# Editing a nanobody against a bacterial tyrosine phosphatase

The target was the low molecular weight protein-tyrosine-phosphatase of Streptomyces coelicolor.

Target sequence: MTYRVCFVCTGNICRSPMAEAVFRARVEDAGLGHLVEADSAGTGGWHEGEGADPRTEAVLADHGYGLDHAARQFQQSWFSRLDLVVALDAGHLRALRRLAPTERDAAKVRLLRSYDPAVAGGDLDVPDPYYGGRDGFEECLEMVEAASTGLLAAVREQVEGRAA

Starting nanobody, numbered sequentially along the chain: QVQLVESGGGLVQAGGSLRLSCAASGSISGINIMGWYRQAPGKQRELVAAIFRDGRLKYADSVKGRFTISRGNAKNTVYLQMNSLSVEDTAVYYCAAEVAVRYPGTGRGKSDLYWGQGTQVTVSS

All structures and changes in binding described here were computed, and none was checked by experiment.

Step 1. The edits p.Asn32Tyr in CDR1 and p.Ala97Met in CDR3 left predicted binding about the same, and the starting design remained the running best. Tyr32 rested against the target's Tyr131, as asparagine had, while Met97, like alanine, only grazed the target's Trp46. Neither larger side chain found a new partner.

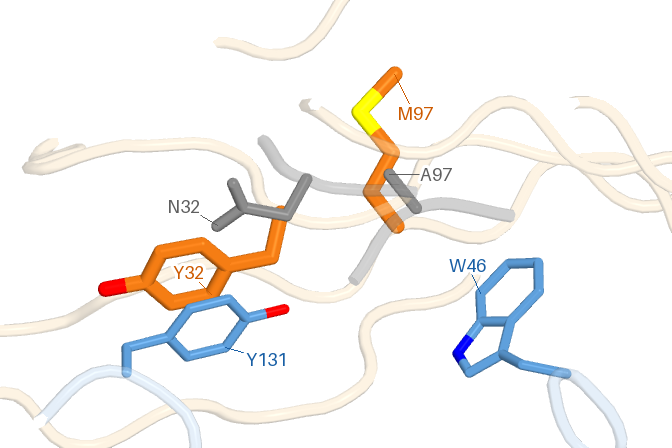
The edits p.Asn32Tyr and p.Ala97Met are shown with target Trp46 and Tyr131, with old side chains in gray, new ones in orange and target residues in blue. Here and below, any dashes link polar atoms that lie close in one sampled model; only those that persist from model to model count as bonds in the text.

Step 2. With p.Lys58Ile in CDR2, the nanobody was a comparable predicted binder, and the edit was not kept. Lysine had formed a salt bridge with the target's Glu50 and a hydrogen bond to its Glu48 backbone. Isoleucine gave up both but still packed against target Trp46, suggesting that these polar contacts were dispensable here.

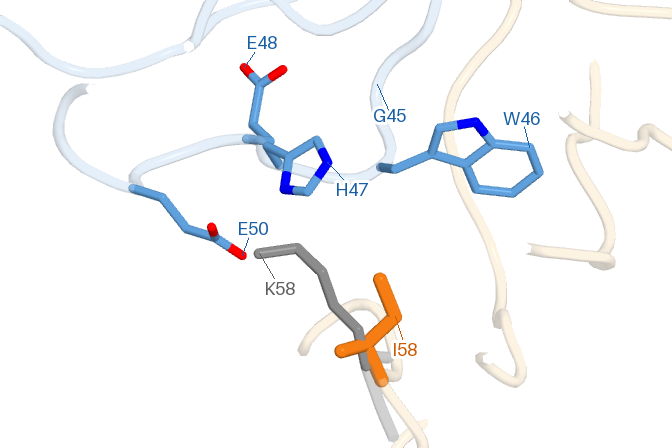
The edit p.Lys58Ile is shown with target Trp46, Glu48 and Glu50.

Step 3. The CDR3 edit p.Ala96Met produced a poorer predicted binder and was dropped. Both side chains lay against the target's Trp46, but the nanobody's Tyr37 moved its hydrogen bond and packing from target Gly45 to Gly44. The longer methionine may have crowded a space suited to alanine and shifted the surrounding interface.

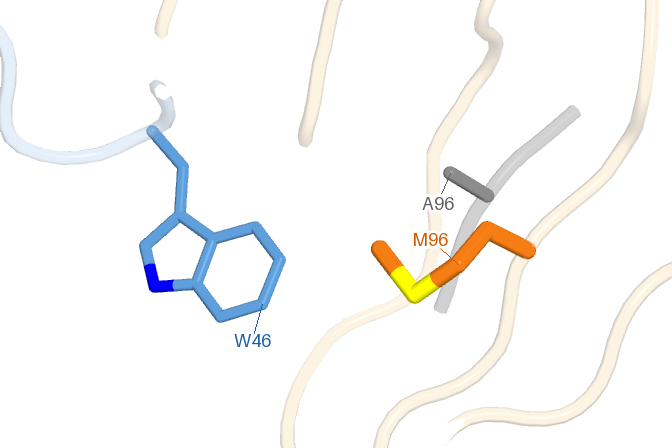
The edit p.Ala96Met is shown with target Trp46.

Step 4. Combining p.Gly35Met in CDR1 with p.Ala96Trp in CDR3 gave a far poorer predicted binder, which was discarded. Gly35 had brushed the target's Trp46 and Ala96 had packed against it, but the edited nanobody could not be placed reliably. Crowding around that tryptophan would agree with step 3, although the effects of the two edits could not be separated.

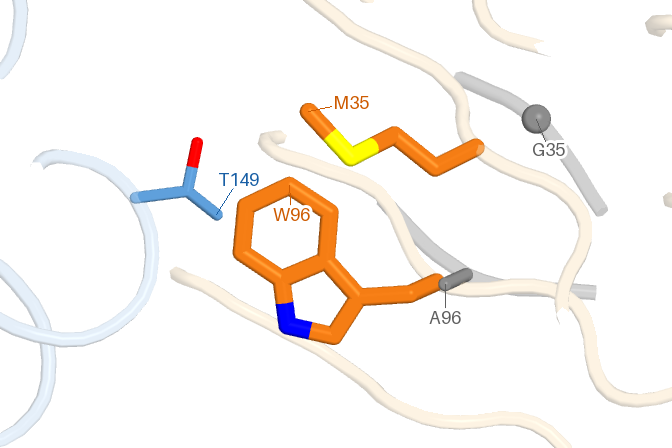
The edits p.Gly35Met and p.Ala96Trp are shown with target Thr149, with the old binder laid onto the new pose.

Step 5. After p.Ser111Tyr in CDR3, the design was a much poorer predicted binder, so serine stayed. Its small hydroxyl side chain had hydrogen-bonded to the target's Asp128. The variant's binding position was too uncertain to assign contacts, but a bulky ring that holds its hydroxyl much farther out plausibly did not fit.

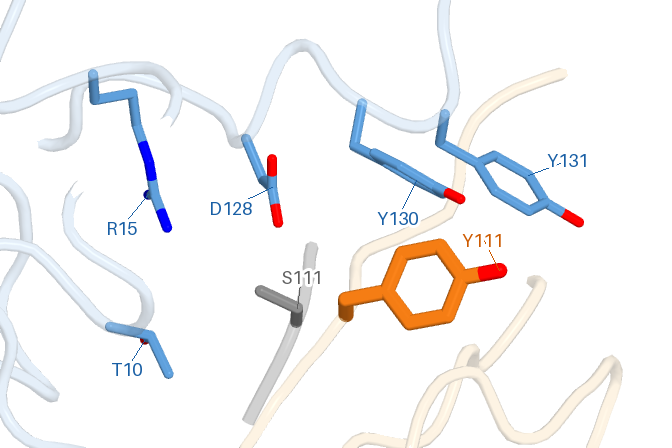
The edit p.Ser111Tyr is shown with target Thr10, Arg15, Asp128, Tyr130 and Tyr131.

Step 6. The CDR2 edit p.Lys58Arg made neither a better nor a poorer predicted binder and was set aside. Arginine preserved the salt bridge to the target's Glu50, and it packed against target Trp46, His47 and Glu48 while hydrogen-bonding to their backbones. Its guanidinium group can serve several acceptors at once, yet the wider network brought no evident benefit.

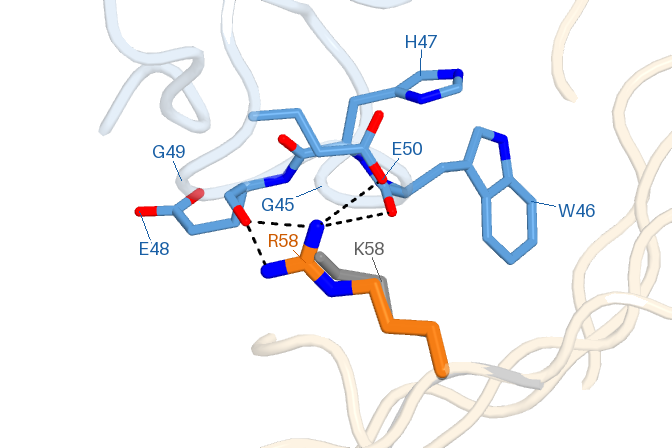
The edit p.Lys58Arg is shown with the target segment from Gly45 to Glu50.

Step 7. Together, p.Met34Val in CDR1 and p.Arg56Tyr in CDR2 yielded a poorer predicted binder, and neither was retained. Met34 had scarcely reached the target's Trp46, whereas Arg56 had formed a salt bridge with its Glu50. Removing that positive charge may have mattered, but with two edits and no dependable model of the new complex, the cause remained open.

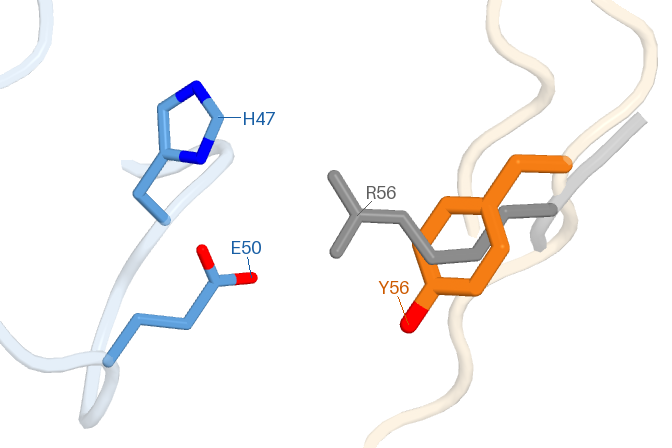
The edit p.Arg56Tyr is shown with target His47 and Glu50.

Step 8. Introducing p.Glu98Thr in CDR3 gave a similar predicted binder, leaving the starting design as the running best. Glutamate had hydrogen-bonded to the target's Trp46 and Tyr131. The shorter threonine lost the bond to Tyr131 but kept both the bond and the packing with Trp46, so a negative charge appeared unnecessary here.

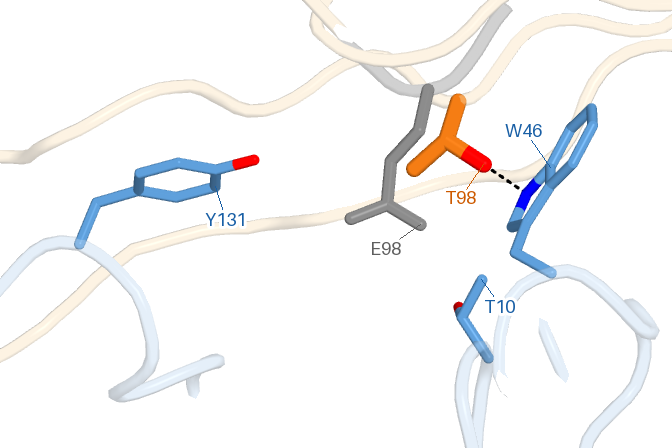
The edit p.Glu98Thr is shown with target Thr10, Trp46 and Tyr131.

Step 9. The CDR3 edit p.Gly109Tyr produced a far better predicted binder, which became the running best. Glycine had offered only a backbone-to-backbone hydrogen bond with the target's Asp128. Tyrosine kept that bond and added packing against target Tyr131. Elsewhere, the nanobody's Arg102 stopped packing against Tyr131, and its Tyr103 gained a hydrogen bond to target Asp125. The gain probably came from laying an aromatic side chain against another from an already anchored backbone.

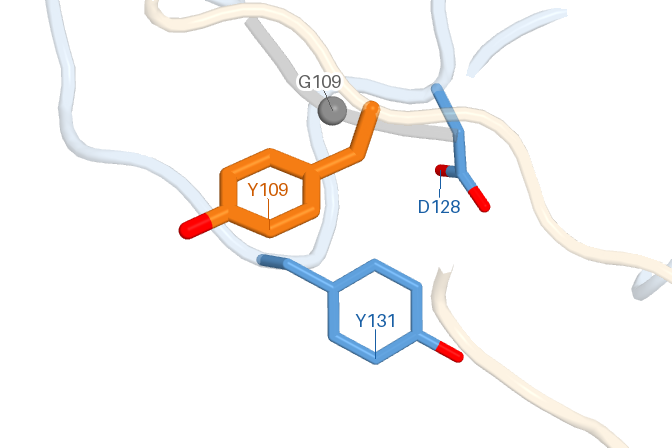
The edit p.Gly109Tyr is shown with target Asp128 and Tyr131.

Step 10. With p.Gly30Ser and p.Asn32Gln in CDR1, the nanobody was a better predicted binder, and both edits joined Tyr109 in the running best. Position 30 had no lasting contact before or after, and Gln32 lay against the target's Tyr131 as asparagine had. The nanobody's Tyr109 and Ser111 gained packing with target Gly132 and Asp128, respectively, while its Arg56 lost the salt bridge to target Glu50. These shifts did not clearly explain the gain or single out either edit.

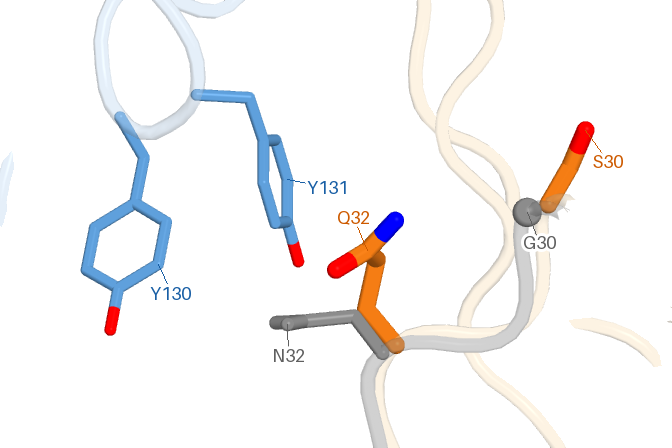
The edits p.Gly30Ser and p.Asn32Gln are shown with target Tyr130 and Tyr131.

Step 11. Pairing p.Lys58Leu in CDR2 with p.Tyr109Leu in CDR3 gave a far poorer predicted binder, and both were rejected. Lys58 had bonded to the target's Glu48 and Glu50, and Tyr109 had packed against its Tyr131 and Gly132. No trustworthy arrangement emerged for the variant. Steps 2 and 9 made loss of the aromatic ring the likelier cause, but neither leucine was tested alone.

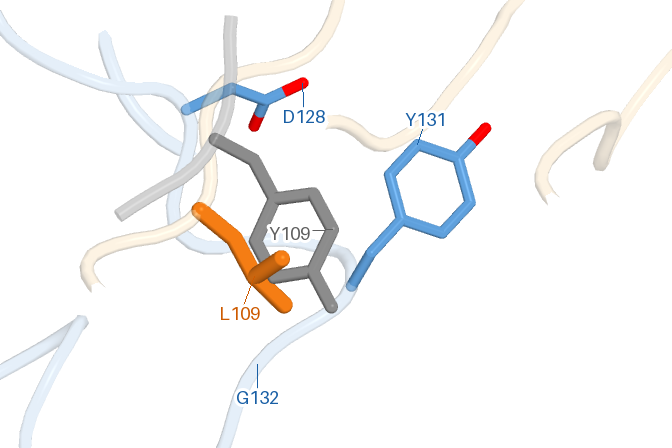
The edit p.Tyr109Leu is shown with target Asp128, Tyr131 and Gly132.

Step 12. The CDR2 edit p.Lys58Arg, now applied to the updated running best, left predicted binding essentially unchanged and was not adopted. Arginine kept lysine's bonds to the target's Glu48 and Glu50, adding packing against Glu50 and a hydrogen bond to the target's Trp46 backbone. As in step 6, extra contacts here did not make a better predicted binder.

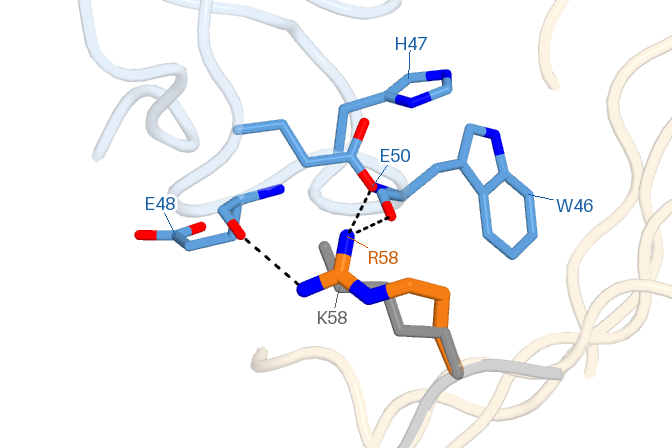
The edit p.Lys58Arg is shown with target Trp46, His47, Glu48 and Glu50.

Step 13. The CDR3 edits p.Arg108Leu and p.Ser111Thr made a slightly better predicted binder and were carried into the running best. Arg108 had touched the target's Pro127 and formed a salt bridge with its Glu139. Leucine exchanged that charge pairing for broader packing across target Pro127, Pro129, Gly136 and Glu139. Thr111 kept serine's contacts with target Asp128 and, with its extra methyl group, also reached target Tyr131. Added nonpolar contact at either position could have supplied the small gain.

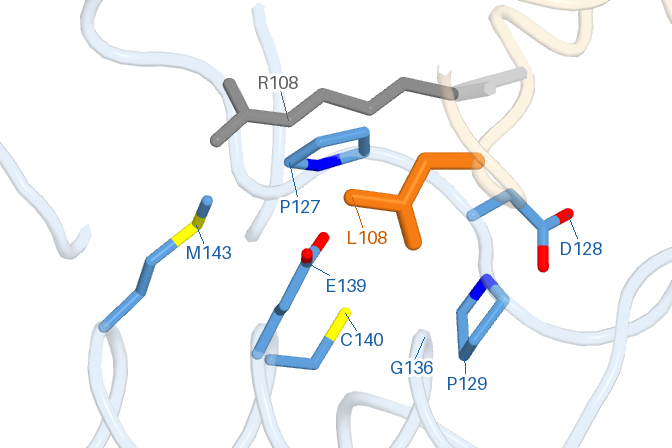
The edit p.Arg108Leu is shown with target Pro127, Pro129, Gly136 and Glu139.

Step 14. After p.Thr111Pro in CDR3, the design was a much poorer predicted binder, so threonine stayed. Proline still touched the target's Asp128 but lost the hydrogen bond to it and the packing against target Tyr131. Proline has no hydroxyl and restricts the backbone, and either property could have contributed. Taken with step 5, this suggested a need for a small hydrogen-bonding side chain.

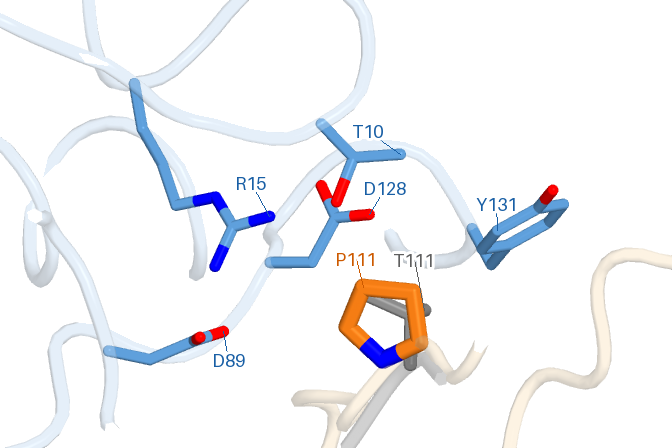
The edit p.Thr111Pro is shown with target Thr10, Arg15, Asp89, Asp128 and Tyr131.

Step 15. Applying p.Gln32Arg in CDR1 and p.Leu108Ala in CDR3 resulted in a poorer predicted binder, and the running best stood. Arg32 maintained glutamine's packing against the target's Tyr131. Ala108 still met target Pro127 but no longer reached Pro129, Gly136 or Glu139. The smaller contact surface, the new charge at position 32, or both could have been responsible.

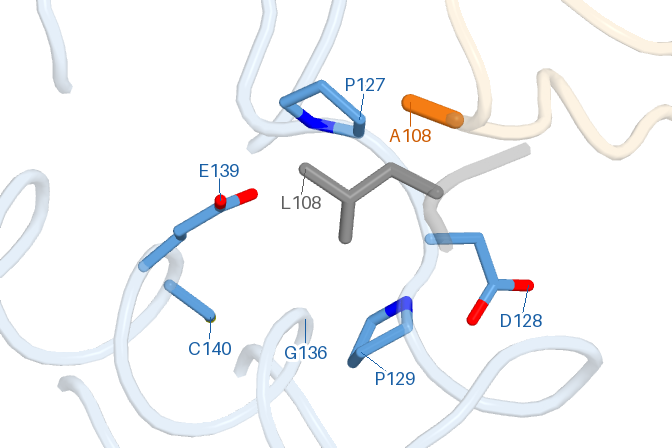
The edit p.Leu108Ala is shown with target Pro127, Pro129, Gly136 and Glu139.

Step 16. The CDR3 edits p.Val101Thr and p.Leu108Gly gave a roughly equivalent predicted binder and were not kept. Position 101 made no consistent contact in either form, and Gly108 lost nearly all of leucine's packing. New hydrogen bonds from the nanobody's Arg56 to target Tyr130 and from its Tyr103 to target Asp123 may have compensated. The result cautioned against blaming step 15 on the loss of leucine alone.

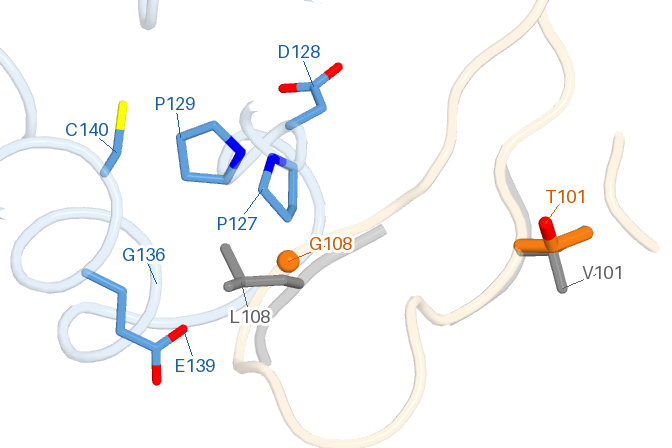
The edits p.Val101Thr and p.Leu108Gly are shown with target Pro127, Asp128, Pro129, Gly136 and Glu139.

The best design overall came from step 13 and was a far better predicted binder than the starting nanobody, with a confidently modelled interface. It carried p.Gly30Ser, p.Asn32Gln, p.Arg108Leu, p.Gly109Tyr and p.Ser111Thr.

Final sequence: QVQLVESGGGLVQAGGSLRLSCAASGSISSIQIMGWYRQAPGKQRELVAAIFRDGRLKYADSVKGRFTISRGNAKNTVYLQMNSLSVEDTAVYYCAAEVAVRYPGTGLYKTDLYWGQGTQVTVSS

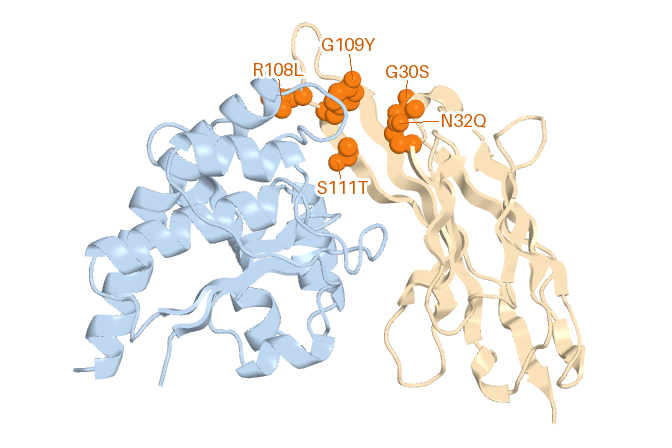
The whole final complex is shown with the target in pale blue, the binder in pale orange and the side chains that differ from the start as orange spheres.

The predictions favored a binder that engaged two target loops. At the loop spanning Pro127 to Tyr131, they favored tyrosine at binder position 109, with its backbone bonded to target Asp128 and its side chain against target Tyr131. Binder position 111 suited serine or threonine, whose small hydroxyl side chains bonded to Asp128. Leucine at 108 covered the target's Pro127 and Pro129 but did not appear essential, and the binder's Ser30 and Gln32 were supported only as a pair.

At the other loop, the target's Trp46 was surrounded by the binder's Ile33, Tyr37, Leu47, Ala50, Ala96, Glu98 and Leu113, a largely nonpolar lining in which the predictions favored keeping position 96 small. Binder position 98 accepted glutamate or threonine, and position 58 accepted lysine, arginine or isoleucine. The predictions argued against adding bulk at position 96, against tyrosine or proline at 111, and against giving up the aromatic ring at 109.